# A nanobody against RepB, substitution by substitution

The starting design is a 118-residue nanobody modelled against the replication protein RepB from Bifidobacterium, or possibly one domain of it. Its CDR2 loop lies along target Y30 to D41, with binder R55 forming salt bridges to E37, D38 and D41. Target W31 is surrounded by side chains from all three CDRs and the framework, while binder R61, D62 and I102 hydrogen-bond around target Y21 and G22. Every structure and outcome here is a prediction, and nothing rests on a binding measurement.

Target: MTIQTIRKKRPLPAKELAEAYGVSVRTIKYWNSQTREDWIDEQATLRESIRAYHDDDGHSWSQTAEHFNMTQGAVRQRAYRARKEREAEAKAARPE

Starting design: QVQLQESGGGLVQAGGSLRLSCAGSGRTSSILIMAWFRQAPGKEREFVSSILLRRGIPVYRDSVKGRFTIARDNAANAVYLQMNSLKPEDTAVYYCAAGYSITDFPYWGQGTQVTVSS

Folding the sequences together gives this model.
């Protein structure tokens, strides 16, 4: 198995990745989980950027879609999700 | 989209040290992970070390653990590989790679030669 064959297709079993990379299976599982966490954080940052570009900066959905190189449906969906995330964060920050 | 430039390779005696650098340019803001791979003549390219750029979490191939240290400089869009206690078997072309997951490295540098003499 070469590094070229580990390119993004279907997830390989952790044992195969561990052998290919010369690390333990535990290391592969930890590494993959931390990479997934970073991706989740980046997606949340992107959603908030989309929301701010439309909601705060006053750009249309058409302008927002063009700016982020996405469809109008995609930017609307992400902005809506970001608004919900902001609402949830604000609620959680309230004193009891 | 992302260009990577390695530097710092050279000839060093066994037991010596060397520091490799990899500078990134272009659309680097979406890159989540950077890594070092190496390839000796007649052998397959193998993983050496990686670092998650947002959290600074390193991973090392077992055979280099304790001898090599990877570090990031996010302000410079760069990563470094400090190689200590070098052995002749560390001789290879070292490649910098960047990507999005442990199995997704679309960007590669041209490589820098490291030669460890006995």

Numbering runs sequentially along each chain, not by an antibody scheme. Substitutions are always in the nanobody, and each variant is made from, and compared with, the best design so far.

## CDR3, CDR1 and the target's C-terminal half

Q: Binder D104, in CDR3, has no lasting contact with the target. How is predicted binding affected by D104N?

A: Positively, and N104 is carried forward. It hydrogen-bonds to the backbone of target H67 and F68 and rests against N69. An amide can donate hydrogen bonds where a carboxylate cannot, which probably suits this helix end. CDR1 also gains contacts with target S49 and D57.

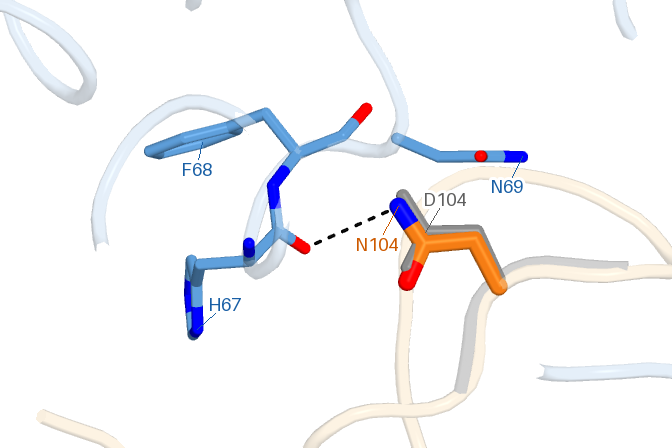
D104N beside target H67, F68 and N69, with the old binder laid onto the new pose, the old side chain gray, the new one orange and target residues blue. The close-ups each come from a single predicted structure, whose polar contacts are dashed; the discussion ignores those that don't recur across predictions.

Q: Binder R27, in CDR1, lies against target A52 and forms a salt bridge with D57. Is R27Y a predicted gain, a loss, or neutral for binding?

A: A large loss. Tyrosine finds no stable partner, and the bond from binder S30 to target S49 disappears too. Losing the positive charge opposite D57 is a likely cause.

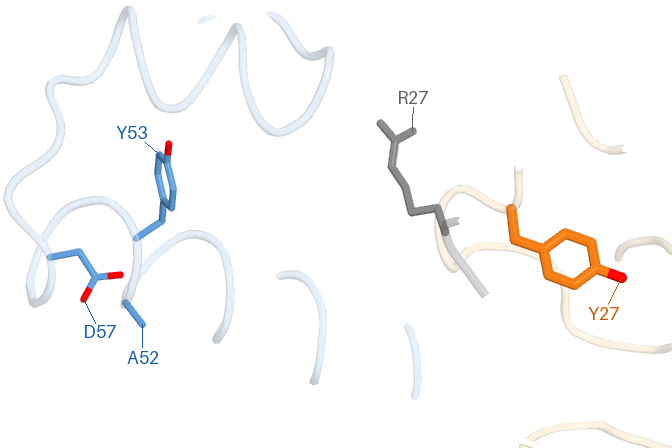
R27Y with target A52, Y53 and D57.

Q: Binder S30 hydrogen-bonds to target S49, and N104 to the backbone of H67 and F68. What verdict describes the expected binding consequence of S30D with N104D?

A: Decline. D30 puts a negative charge near target E42, and D104 only grazes R7. Undoing D104N presumably costs something, and repulsion at position 30 may add to it.

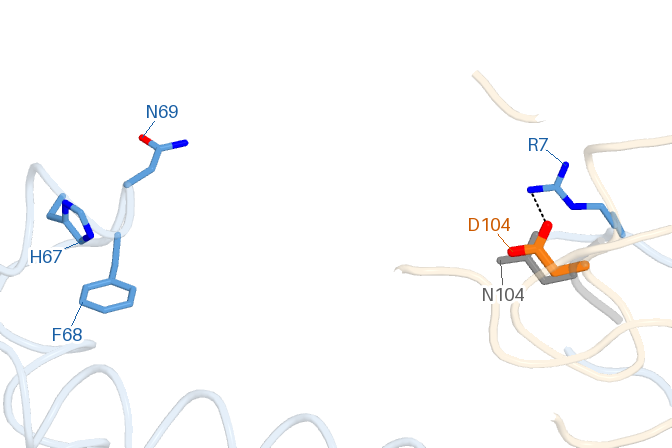
N104D with target R7, H67, F68 and N69.

Q: Binder S50, in CDR2, touches target W31, while N104 holds the helix end at H67. How does modelled binding respond to S50V with N104W?

A: Very negatively. Valine still touches W31, and tryptophan spreads over target R7 and H67 to N69, keeping the H67 bond. However, binder Y100 loses its backbone bond to target W39. Added bulk may disturb the fit, though neither substitution is tested alone.

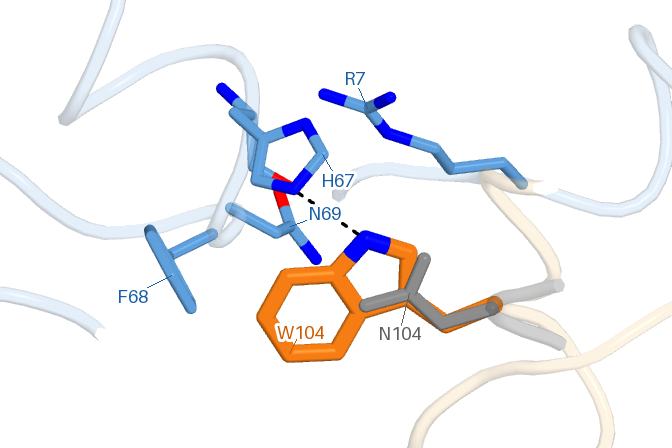
N104W with target R7, H67, F68 and N69.

## The W31 face and its flanks

Q: Binder I33 and I102 both lean on target W31, and the backbone of I102 bonds to Y21. Would you label I33M with I102H a predicted gain, loss or neutral change?

A: Loss. Histidine retains those contacts and also lies against Y21, but methionine makes no consistent contact, and neighbouring L32 leaves target D38 and W39. A loosened CDR1 may be responsible, but the two effects cannot be separated.

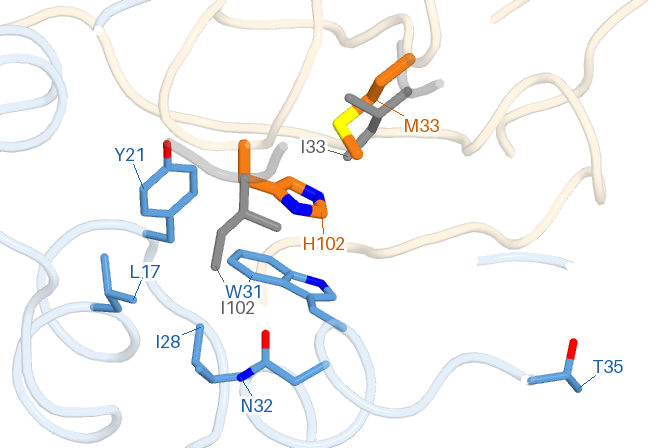
I102H and I33M with target Y21, W31, N32 and T35.

Q: Binder N104 bonds to the backbone of target H67 and F68 and touches N69. What is the predicted consequence of N104S for binding?

A: Decline. Serine keeps only the H67 bond, and a new bond from binder T103 to target N69 does not make up the difference. Serine is probably too short to do all that asparagine does.

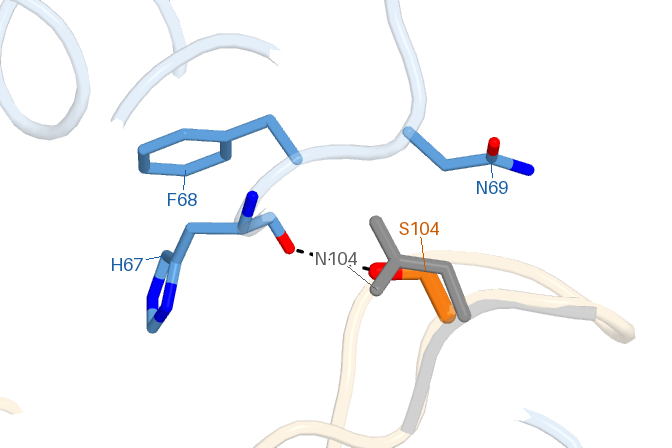
N104S with target H67, F68 and N69.

Q: Binder R27 touches target A52 and pairs with D57. How is computed binding affected by R27K?

A: Negatively. Lysine preserves the salt bridge but loses A52. Since tyrosine loses both and fares much worse than the same parent, arginine's charge and shape both seem to count.

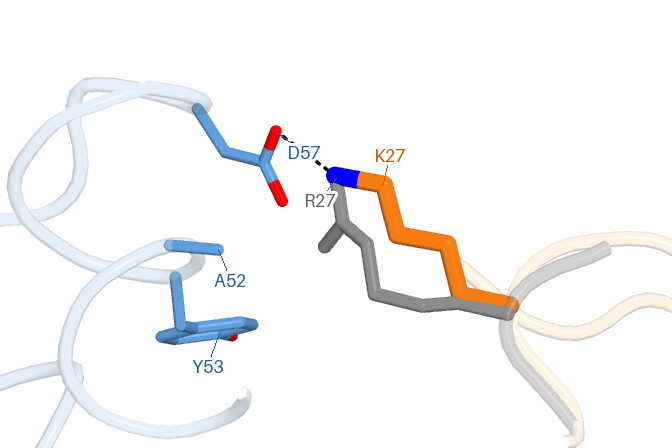
R27K with target A52, Y53 and D57.

Q: Binder Y100 nestles against target W39, L46 and F68, with a backbone bond to W39, and N104 bonds to the helix end. Gain, loss or neutral: what is predicted for Y100I with N104P?

A: Loss. Isoleucine merely brushes target T35, and proline, which has no hydrogen to donate, touches only R7. CDR3 gives up both a hydrophobic seat and its polar grip, and either could explain the result.

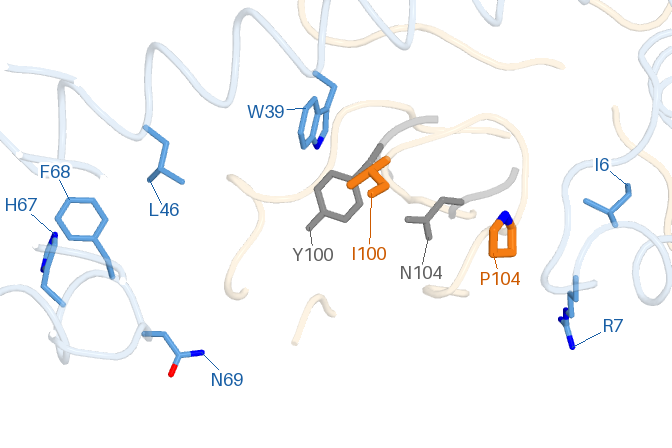
Y100I and N104P with target R7, W39, L46, H67 and F68.

Q: Binder S30 bonds to target S49, and S50 touches W31. Which word sums up the modelled binding consequence of S30Q with S50F?

A: Decline. Residue 30 now bonds to S49 through its backbone, and phenylalanine reaches target Y21 as well as W31. Meanwhile binder F47 loses W31, and L32 loses D38 and W39. The larger side chains may be displacing their neighbours.

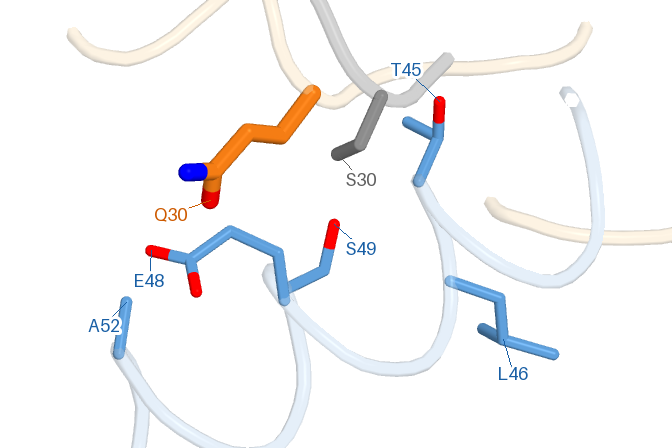
S30Q with target T45, L46 and S49.

## CDR2 and the acidic stretch

Q: Binder I33 rests on target W31, while R55 touches E37 and forms salt bridges with D38 and D41. How is predicted binding affected by I33Q with R55K?

A: Positively, and both are carried forward. Glutamine hydrogen-bonds to target W31 and T35, while lysine bonds to Q34 and pairs with E37. Supplying polar partners along this stretch plausibly helps, although neither substitution can take sole credit.

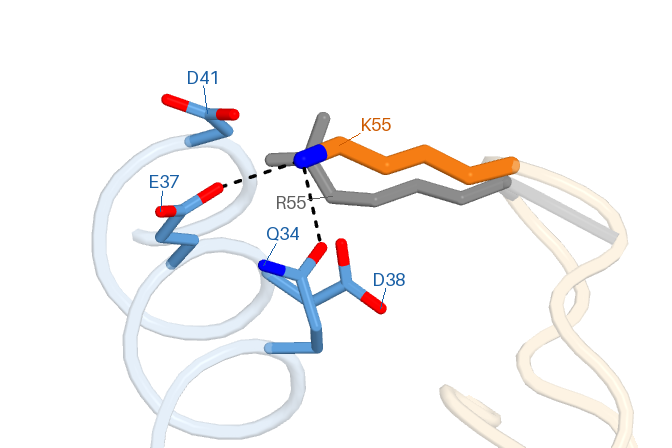
R55K with target Q34, E37, D38 and D41.

Q: Binder L32 fits against target D38, W39 and E42, and P106 against H67. Is L32F with P106Q expected to be a gain, a loss or neutral?

A: A large loss. Phenylalanine keeps W39 and E42 but not D38, and glutamine has no settled contact. Removing proline may also relax the shape of CDR3, so the cause could lie in either loop.

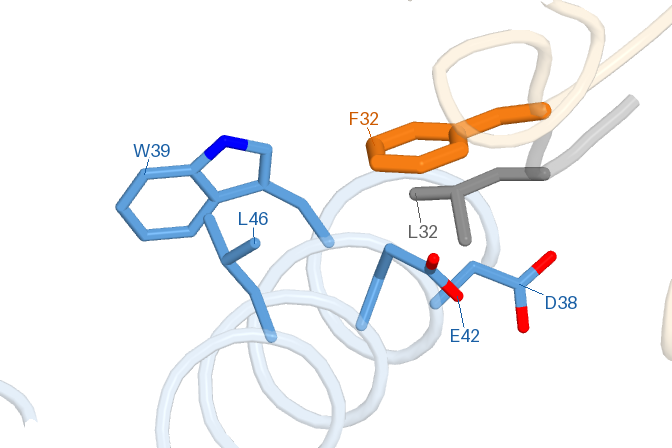
L32F with target D38, W39, E42 and L46.

Q: Binder L52 touches target Q34, while R54 forms salt bridges with D38 and D41 and lies against E42. What do L52I and R54T together do to predicted binding?

A: Decline. Isoleucine touches Q34 and D38. Threonine hydrogen-bonds to D38 and still meets E42, but the salt bridges are gone, probably a costly trade on so acidic a surface.

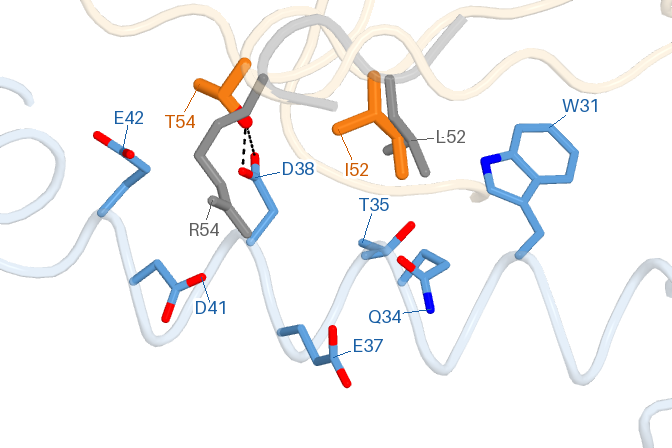
R54T and L52I with target Q34, D38, D41 and E42.

Q: With binder L52 still resting on target Q34, how is modelled binding affected by L52I alone?

A: It isn't, really, and leucine stays. Isoleucine adds contact with D38, while small gains and losses elsewhere appear to cancel. This points to R54T as the costly half of the previous pair.

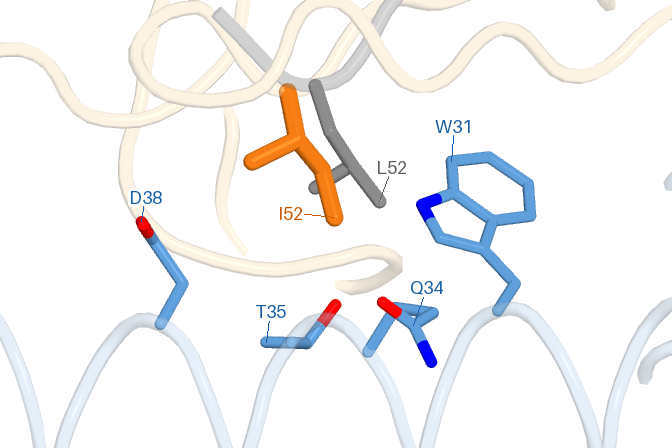
L52I with target W31, Q34, T35 and D38.

## The surface from W31 to L46

Q: Binder Q33 bonds to target W31 and T35, while N104 bonds to the H67 backbone and touches N69. Should Q33Y with N104V be labelled a predicted gain, loss or neutral change?

A: A large loss. Tyrosine lies on W31 and bonds to target E42, while valine meets L46 instead of the helix end. Both amides' original hydrogen bonds vanish, and the replacements apparently cannot compensate.

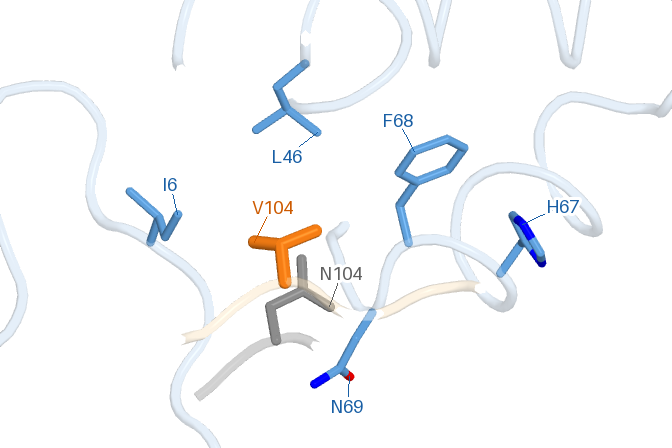
N104V with target L46, H67, F68 and N69.

Q: Binder L52 sits against target Q34. What verdict captures the computed binding consequence of L52T?

A: Decline, and a steep one. Threonine makes no lasting contact, and binder L32 slips off target D38 and W39. Since isoleucine is tolerated, the position seems to need hydrophobic bulk.

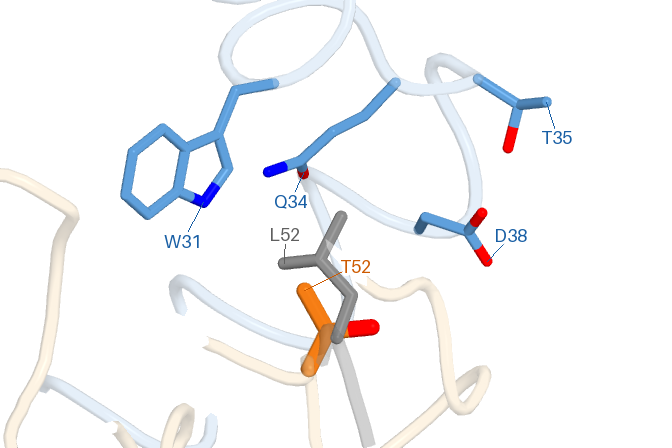
L52T with target W31, Q34, T35 and D38.

Q: Binder S30 bonds to target S49, while I102 touches I28, W31 and N32 and bonds through its backbone to Y21. How is predicted binding affected by S30A with I102N?

A: Positively, and both are kept. Alanine tucks against target T45 and L46. Asparagine retains the Y21 bond, lies against Y21 and W31, and adds a hydrogen bond to N32. Binder Y100 also gains a bond to target H67. A closer CDR1 fit, the added polar contacts or both could be responsible.

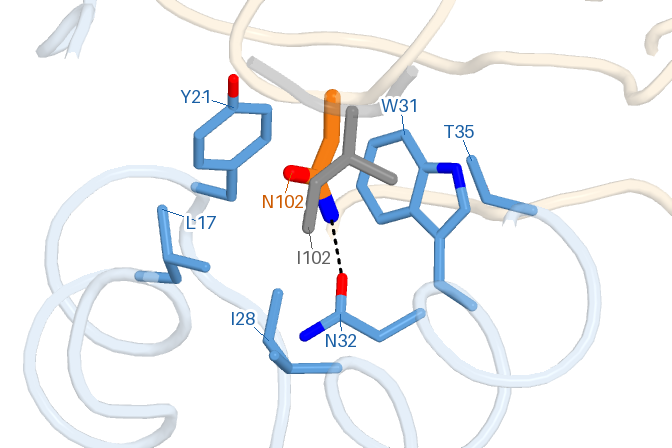
I102N with target Y21, I28, W31 and N32.

Q: Binder L32 touches target D38, W39, E42 and L46, and Q33 bonds to W31 and T35. Is the prediction for L32F with Q33M gain, loss or neutral?

A: Loss. Methionine touches the same residues without hydrogen-bonding, and binder F32, A30 and Y100 all lose target L46. Either the missing bonds or an ill-fitting ring could be the cause.

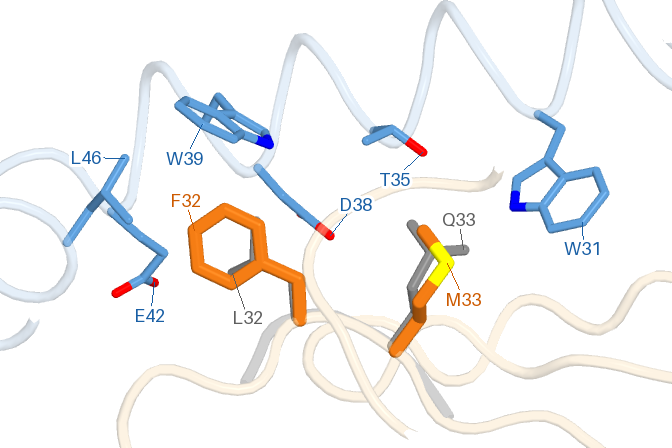
L32F and Q33M with target W31, T35, W39 and L46.

## What RepB wants from a binder

The best design overall carries S30A, I33Q, R55K, I102N and D104N. It is predicted to bind far better than the start, with a confidently modelled interface.

Its sequence: QVQLQESGGGLVQAGGSLRLSCAGSGRTSAILQMAWFRQAPGKEREFVSSILLRKGIPVYRDSVKGRFTIARDNAANAVYLQMNSLKPEDTAVYYCAAGYSNTNFPYWGQGTQVTVSS

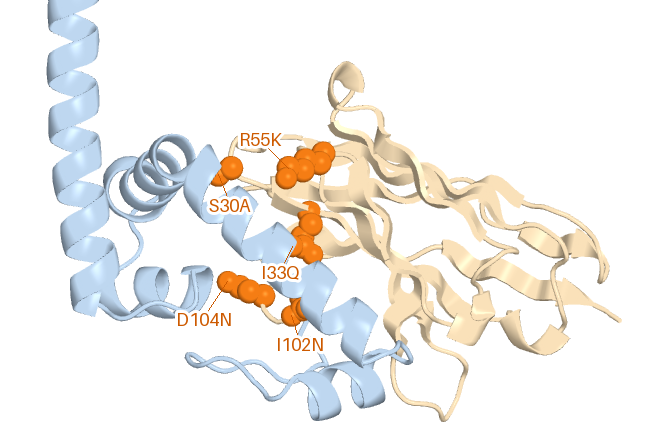
The whole final complex, with the target pale blue, the binder pale orange and side chains that differ from the start as orange spheres.

The predictions most clearly favor asparagine at binder position 104 for the backbone at target H67 and F68, arginine at 27 for A52 and D57, and leucine or isoleucine at 52 against Q34. They also favor positive charges at 54 and 55, facing target E37, D38 and D41.

Less certainly, because these come from paired substitutions, they favor amides at binder 33 and 102 that hydrogen-bond around target W31, and alanine at 30, leucine at 32 and tyrosine at 100 for the surface spanning W39 to L46.

The predictions argue against acidic side chains near the acidic stretch or the helix end, and against shrinking position 52 to a polar residue. Every variant that introduces an aromatic ring fares worse, even when the ring finds new contacts, so matching the target's charges and hydrogen-bonding groups looks more promising than adding bulk.